Engineer: The target is phosphopantetheine adenylyltransferase, an enzyme of coenzyme A biosynthesis. Where does the starting 64-residue minibinder sit on it?

Target: MTPVLCPGSFDPITVGHIDIIRRARELFGNVLVGVGRNNQKQYLFGDQRIDLVREALDGMDGVDVAPIEGLLVDFCRDNGITTVIKGLRFGADFDFELQMAHMNRGLTGLETVLLPAAAEHVTLSSTILREVMKLGGDVDKYVPDNVARAIRVWRDTLHG

Starting binder: GLTLEEYLRKIGLGKIFDDPKEAAEYYYKASKKVYKENKNSKYGKTLREYYEIFKKYYEIFKAQ

This is the structural model for those sequences.
């Protein structure tokens, strides 16, 4: 069966991402987690992101991980994927994601499934997490153990 | 002239973001540029509508 796609930058993967991925797997059976690269964006964890995602999801049956080069709609077409999963945190997020879903469906027929974030994750994002990290904050409870270790290495190489 | 799909690809529709605020900022800037460079094209009116949509969300998220 063709998997549903859970796309993201995962810089880094968080417990909020893992929750959405697990719920997508429970609902759809087979999930592809797509790790994207935008040419104009610098990633805190660079190419390590893919390995961190794979390790974090190791042992979750029905979940595979792949890089996405270029645009989501092209990746989906090239891989026969017809459904993408997006997590929702806030009301404005819903309006924006609905607009994006309409545009994607109109262009390529790609369907979007919107899953509300668990209440404990509604303020969690990789962007906020990276800002807390840069200010010296402890983010261990928001990330899987392998990411927590990668953050400690990151701090040691910068502050050594 | 380019097709509408080609213009939307120039805006980068389908780029992957985890954060709607980041995405809206990117698409606002990209759609503004594409619209202004192509306002007299066959799709100028449509490109203006995309620019205005992304401008709206950029302003909403910035106010948060």

Analyst: Its three helices cover a hydrophobic patch formed by target Phe96, Met100, Met103 and Leu107, while its first loop runs past target Leu72, Lys86 and Ser9. All structures and outcomes here are computed predictions, without experimental confirmation. Each variant is compared with the reference, the best design so far.

Engineer: Binder Lys15, in that loop, rests against target Asn38. Tyr57, in helix 3, contacts target Asp95, Phe96 and Gln99 and hydrogen-bonds to the Asp95 backbone. Are Lys15→Gln and Tyr57→Phe tolerated without loss of predicted affinity?

Analyst: Yes, predicted affinity even improves, making this the reference. Gln15 hydrogen-bonds to target Asn38, and Phe57 keeps the ring's packing. The hydroxyl seems dispensable, though neither substitution can be credited alone.

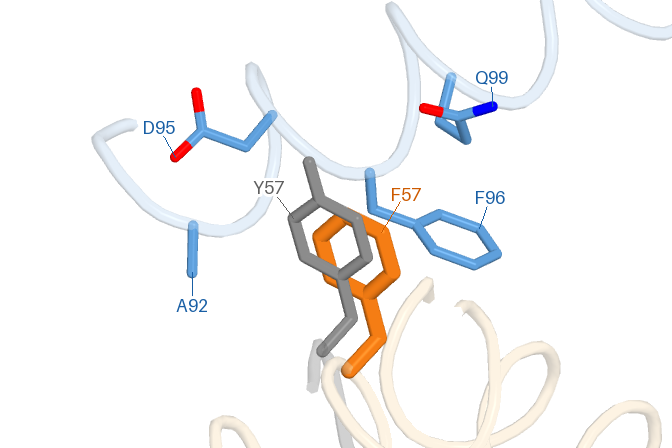
Tyr57→Phe beside target Asp95, Phe96 and Gln99, with the old side chain gray, the new one orange and target residues blue. Here and below, any dashes link polar atoms that lie close in one sampled model; the description keeps to bonds found in a majority of the models.

Engineer: Loop residue Asp19 hydrogen-bonds to target Thr127, and Glu22 in helix 2 forms a salt bridge with target Lys41. Which way does binding move with Asp19→Val and Glu22→Gly?

Analyst: Sharply downward in the prediction, with no reliable placement of the binder. Both acidic groups are gone, and glycine may also loosen the helix.

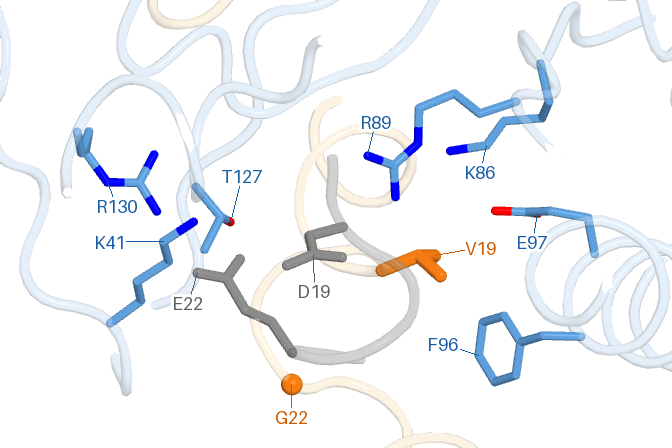
Asp19→Val and Glu22→Gly, overlaid on the reference pose near target Lys41, Arg89 and Thr127.

Engineer: Loop residue Phe17 touches target Asn38 and bonds through its backbone to target Lys86. Pro20, in helix 2, meets target Asp93 and Phe96. Do Phe17→Tyr and Pro20→Ala reduce binding?

Analyst: Yes, predicted binding falls greatly, and the pose is uncertain. Proline may help shape the loop's entry into the helix, but the two effects cannot be separated.

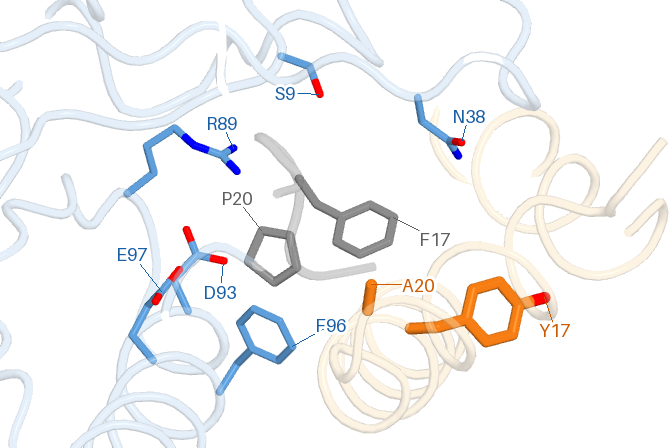
Phe17→Tyr and Pro20→Ala near target Asn38, Asp93 and Phe96.

Engineer: Loop residue Leu13 contacts target Met100 and Met103, and Ile60 in helix 3 grazes target Ala92. Are Leu13→Met and Ile60→Met tolerated along with Phe17→Ile and Phe57→Leu?

Analyst: No, much predicted affinity is lost. Met13 and Leu57 keep their partners and Met60 reaches target Ala92 and Asp95, but Ile17 loses steady contact. Nearby loop contacts vanish too, suggesting a poorer loop fit.

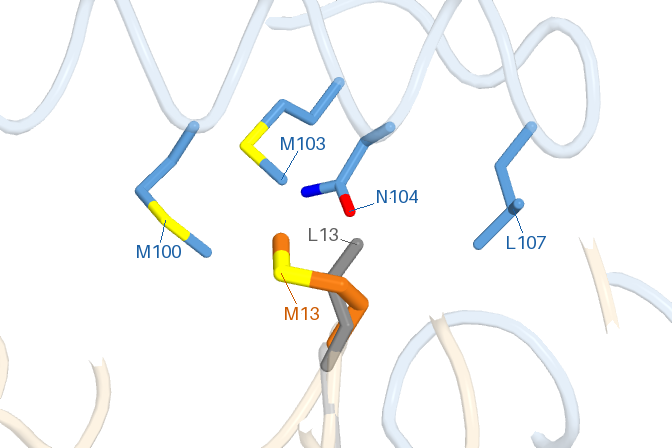
Leu13→Met beside target Met100 and Met103.

Engineer: At those same positions, 13 and 60, which direction does binding take with Leu13→Phe and Ile60→Lys?

Analyst: Upward: predicted binding improves, and both enter the reference. Phe13 keeps the two methionines and adds target Asn104, while Lys60 brushes target Asp95. Broader packing or a positive charge near an acid could explain it.

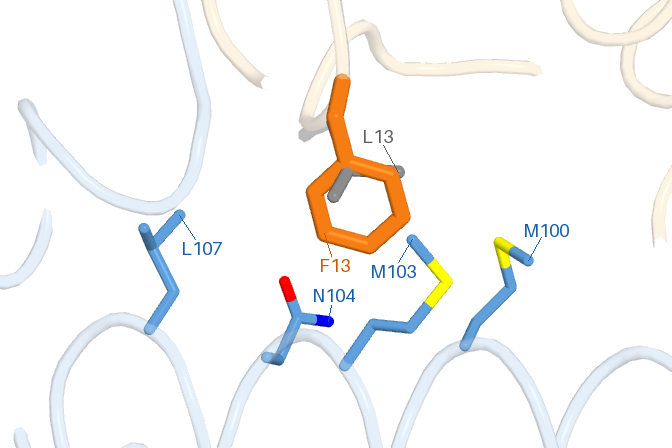
Leu13→Phe beside target Met100, Met103 and Asn104.

Engineer: Asp18, in the loop, hydrogen-bonds to target Ser9, and Tyr27 in helix 2 lies against target Met100. Do Asp18→His and Tyr27→Phe reduce binding?

Analyst: Yes, the predicted loss is large, and no dependable pose emerges. Since phenylalanine preserves the ring, losing the small hydrogen-bond acceptor at 18 seems the likelier cause.

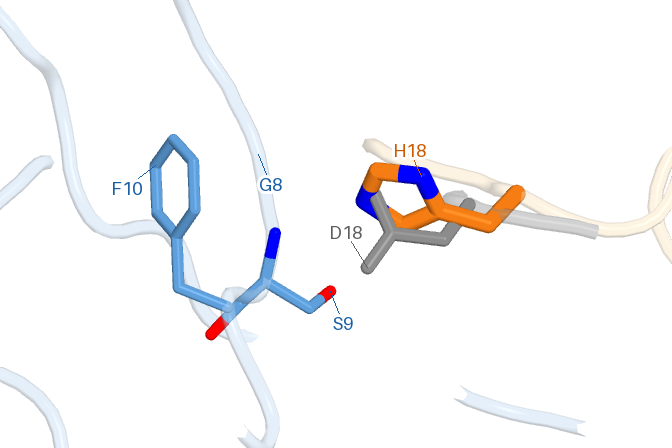
Asp18→His near target Gly8, Ser9 and Phe10.

Engineer: Loop residue Gly14 makes a backbone-to-backbone hydrogen bond with target Leu72, and Pro20 leans on target Phe96. Are Gly14→Val and Pro20→Arg tolerated?

Analyst: No, modelled affinity drops steeply. Val14 keeps the bond and touches target Leu72, Val73 and Asn104, while Arg20 meets target Asp93 and Phe96. However, binder Phe13 leaves target Met100 and binder Glu5 loses its salt bridge to target Arg77. Replacing glycine and proline may distort the backbone.

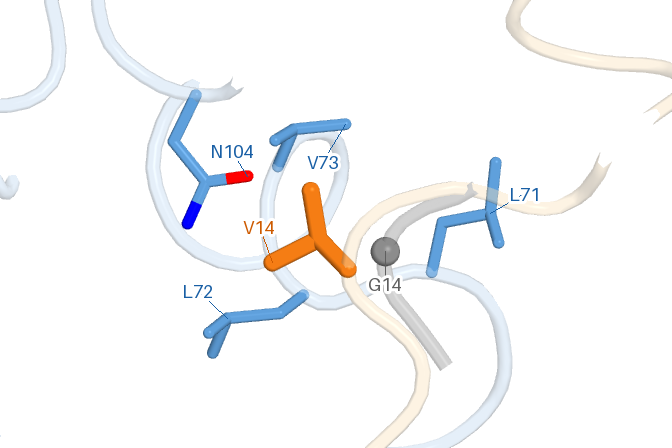
Gly14→Val beside target Leu72, Val73 and Asn104.

Engineer: Arg9, in helix 1, contacts target Leu71 and pairs with target Asp74. Ala24, in helix 2, skims target Phe96, and Ile53, in helix 3, meets target Gln99. Where does binding go with Arg9→Tyr, Ala24→Arg and Ile53→Tyr, plus Gly14→Ala?

Analyst: Far downward, by prediction, with no trustworthy pose. A lost salt bridge or added bulk could be responsible.

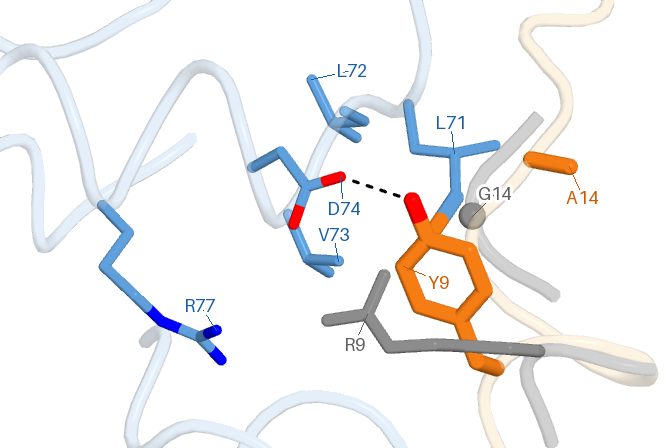
Arg9→Tyr and Gly14→Ala near target Leu71, Leu72 and Asp74.

Engineer: In helix 3, Phe54 covers target Met100 and Met103, and Phe61 touches target Phe96. Do Phe54→Trp and Phe61→Tyr, with Gly14→Ser and Ala24→Ile, reduce binding?

Analyst: Yes, predicted binding declines. Ser14 adds hydrogen bonds to target Val73 and Asn104, and Ile24 and Trp54 pack against target Phe96. Yet Tyr61 disengages, and binder Tyr50 leaves target Met103. The larger side chains may disturb how helix 3 sits.

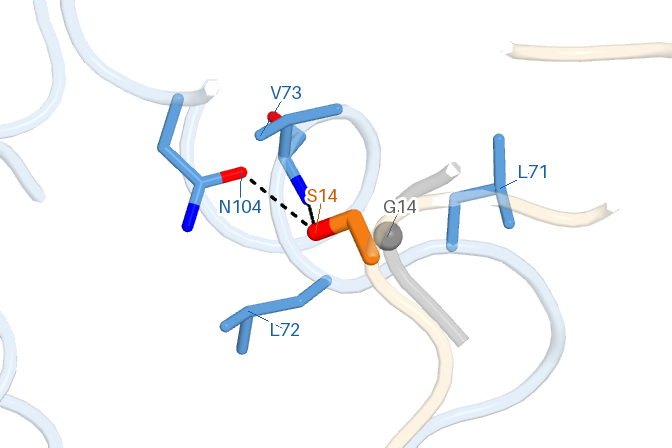
Gly14→Ser beside target Leu72, Val73 and Asn104.

Engineer: Phe13 contacts target Met100, Met103 and Asn104, while Gln15 now only grazes target Asn38 and Leu71. Are Phe13→Leu and Gln15→Arg tolerated?

Analyst: Yes, with predicted affinity about unchanged, so the reference stays. Leu13 retains only target Met103, which binder Ile53 now also reaches, perhaps compensating. Arg15 makes merely glancing contacts.

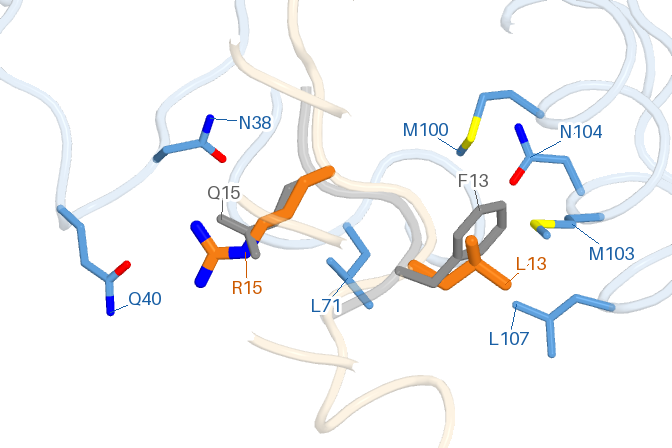
Phe13→Leu and Gln15→Arg near target Asn38, Leu71, Met100 and Met103.

Engineer: Phe13 sits on those methionines, and Glu22 pairs with target Lys41. Which way does binding shift with Phe13→Asp and Glu22→Asp?

Analyst: Steeply downward in the prediction, and the binder cannot be placed reliably. Burying a carboxylate among methionines is probably costly, and the shorter Asp22 may reach the lysine less easily.

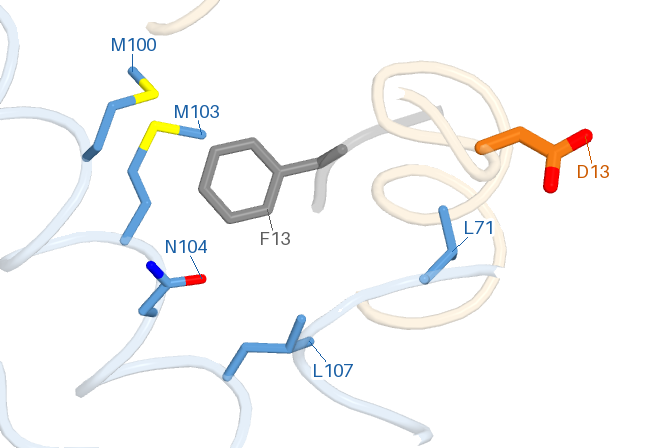
Phe13→Asp, overlaid on the reference pose near target Met100, Met103 and Leu107.

Engineer: Gly14 bonds to the backbone of target Leu72, while the binder's terminal Gln64 has no lasting contact. Do Gly14→Ile and Gln64→Tyr reduce binding?

Analyst: Yes, computed binding weakens. Ile14 packs against target Leu72 and Val73 but loses the hydrogen bond, and Tyr64 stays unengaged. A branched side chain probably holds the backbones apart.

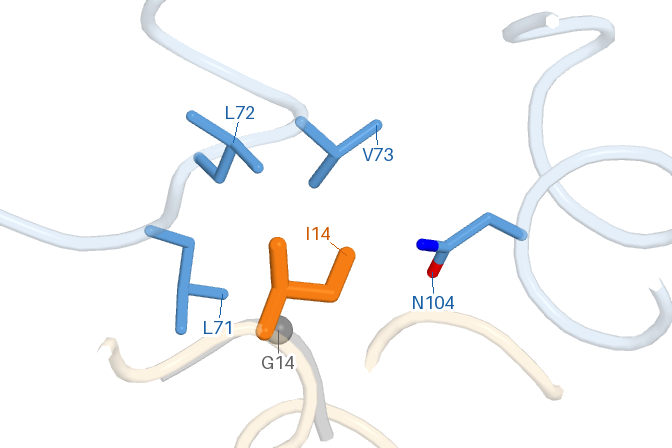
Gly14→Ile beside target Leu72 and Val73.

Engineer: Phe13→Leu, Phe57→Tyr and Lys60→Ile restore starting residues facing the target's methionines and Asp95. Are they tolerated with Ala30→Lys, at a helix 2 position without steady contact?

Analyst: No, predicted affinity is lost. Leu13 contacts target Met103 and Leu107, Tyr57 packs as before, and Lys30 and Ile60 only skim the target. Binder Asp18 trades its bond to target Serine 9 for one to the target's Phe10 backbone. Undoing earlier substitutions together may matter, but none is isolated.

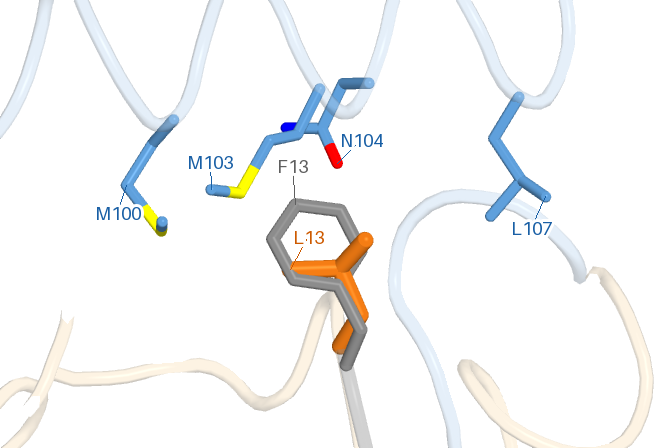
Phe13→Leu beside target Met100, Met103 and Leu107.

Engineer: Gln15 lightly touches target Asn38 and Leu71, and Phe57 lies against target Asp95, Phe96 and Gln99. What direction does binding take with Gln15→Arg and Phe57→Glu?

Analyst: Downward: predicted binding deteriorates greatly. Arg15 remains peripheral, and Glu57 loses contact with target Asp95. Because Arg15 appears in a tolerated variant, the likelier problem is an acid replacing a ring beside another acid.

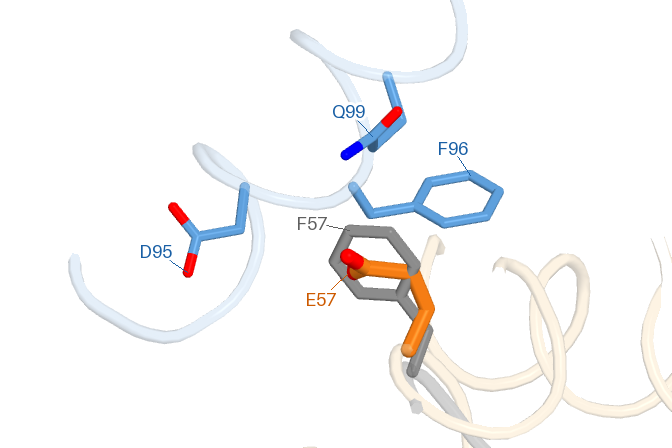
Phe57→Glu beside target Asp95, Phe96 and Gln99.

Engineer: Phe17 now just brushes target Asn38, and Ile53 rests on target Gln99. Do Phe17→Pro and Ile53→Gln reduce binding?

Analyst: Yes, severely in the prediction. The pose shifts, with Pro17 scarcely reaching target Lys86 and Gln53 grazing target Gln99. Proline restricts the backbone and removes its amide hydrogen, which may not suit this loop.

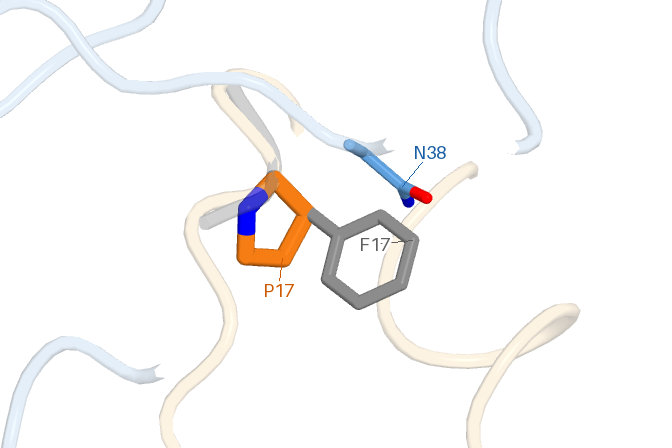
Phe17→Pro near target Asn38.

Engineer: Phe13 and Tyr27 both touch target Met100, while Tyr7 in helix 1 and Lys36 in helix 2 lack stable contacts. Are Tyr7→Leu, Phe13→Leu, Tyr27→Leu and Lys36→Glu tolerated?

Analyst: Yes, expected affinity is about the same, and the reference stands. Leu13 contacts target Met103, Leu27 keeps target Met100, and the loop gains backbone bonds to target Val73 and Lys86. Leucine seems adequate at both interface positions.

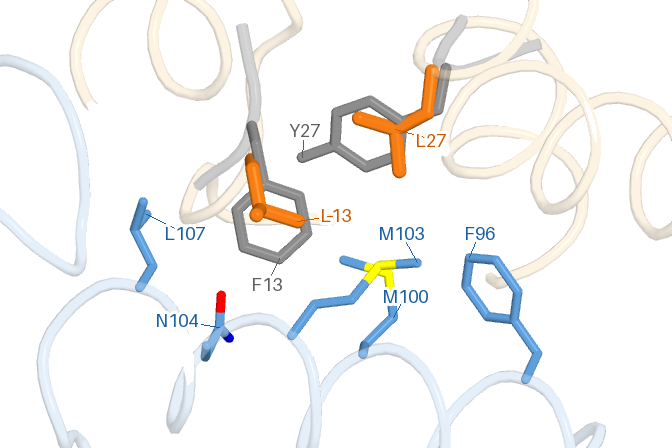
Phe13→Leu and Tyr27→Leu near target Phe96, Met100 and Met103.

Engineer: Now Phe13→Leu and Tyr27→Leu come with Lys10→Glu, at a helix 1 position without steady contact, and Phe17→Tyr, where the old residue grazes target Asn38. Which way does binding move?

Analyst: Upward: predicted binding improves, and all four join the reference. Both leucines stay on the hydrophobic patch, and Glu10 remains unengaged. Tyr17 packs against target Lys86, Phe96, Glu97 and Met100, hydrogen-bonding to Glu97 and, through its backbone, to Lys86. It is the likeliest contributor, though not isolated. Its poor showing alongside Pro20→Ala suggests that any benefit depends on its surroundings.

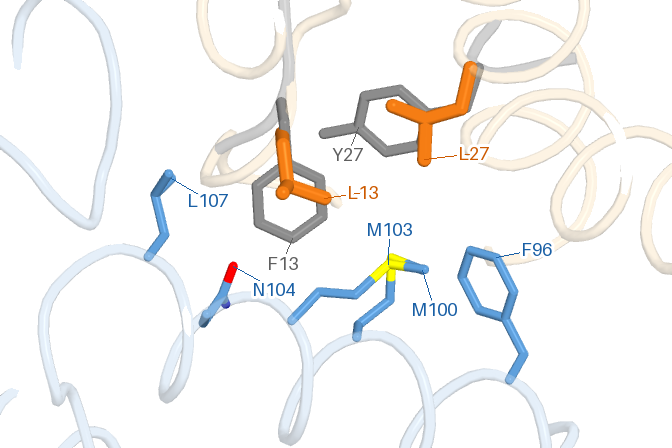
Phe13→Leu and Tyr27→Leu near target Met100, Met103 and Leu107.

Engineer: In helix 3, Tyr50 touches target Met103, and Phe54 covers target Met100 and Met103. Do Tyr50→Ile and Phe54→Asn reduce binding?

Analyst: Yes, predicted binding drops sharply. Neither new residue holds a contact, and binder Lys60 loses a salt bridge to target Asp95. The rings probably provide reach and nonpolar surface that these replacements lack.

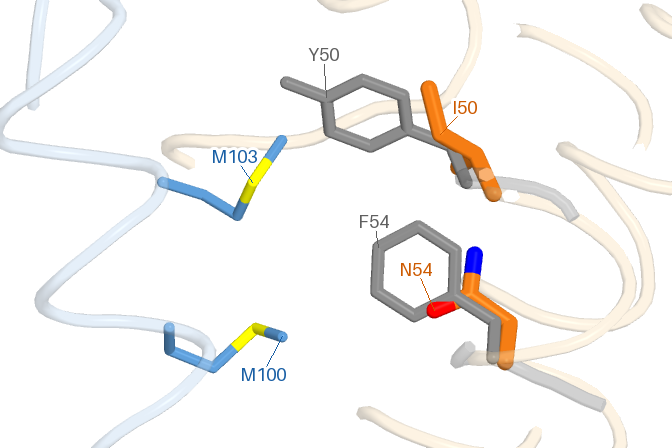
Tyr50→Ile and Phe54→Asn beside target Met100 and Met103.

Engineer: Glu5, in helix 1, pairs with target Arg77 and touches target Leu107. Is Glu5→Val tolerated with Tyr50→Trp, over target Met103?

Analyst: No, modelled affinity falls. Trp50 keeps its partner, but Val5 loses both. Binder Gly14 also loses its bond to target Val73, and binder Ile53 leaves target Met103. The missing salt bridge or the bulkier ring could be responsible.

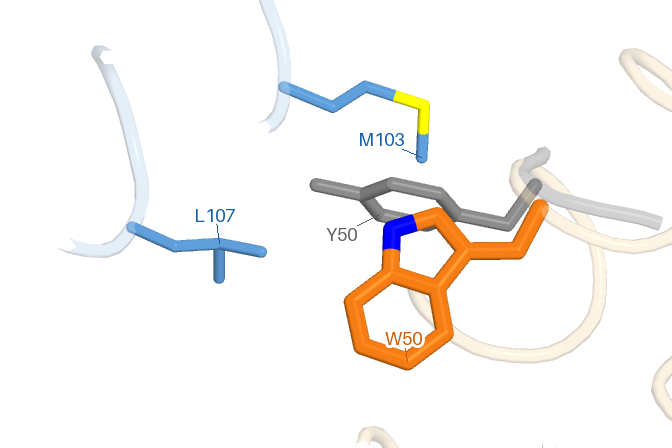
Tyr50→Trp beside target Met103 and Leu107.

Engineer: Which design is best overall?

Analyst: The one carrying Lys10→Glu, Lys15→Gln, Phe17→Tyr, Tyr27→Leu, Tyr57→Phe and Ile60→Lys, with position 13 back at leucine. It is predicted to bind far better than the start, with a confidently modelled interface.

Final binder: GLTLEEYLREIGLGQIYDDPKEAAEYLYKASKKVYKENKNSKYGKTLREYYEIFKKFYEKFKAQ

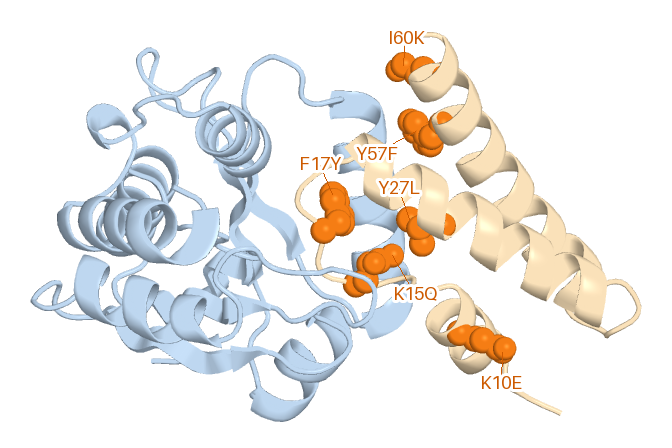
The final complex, with the target pale blue, the binder pale orange and side chains that differ from the start as orange spheres.

Engineer: What does this target want from a binder?

Analyst: The predictions favor nonpolar cover over target Phe96, Met100, Met103 and Leu107. The binder supplies it with aromatic rings at 50, 54, 57 and 61, isoleucine at 53, leucine or phenylalanine at 13, and leucine or tyrosine at 27.

In and beside the loop, they favor Gly14 against the backbone of target Leu72 and Val73, Tyr17 reaching target Glu97, Asp18 bonding to target Ser9, and Pro20 starting helix 2. Around the edge, they favor complementary charges: binder Glu5 with target Arg77, binder Arg9 with target Asp74, and binder Lys60 with target Asp93 and Asp95.

They disfavor acids at binder positions 13 and 57, side chains at 14, isoleucine or proline at 17, replacing Pro20, removing the acids at 18, 19 and 22, and shrinking the rings at 50 and 54. Every variant combines substitutions, so these preferences are inferences about individual positions.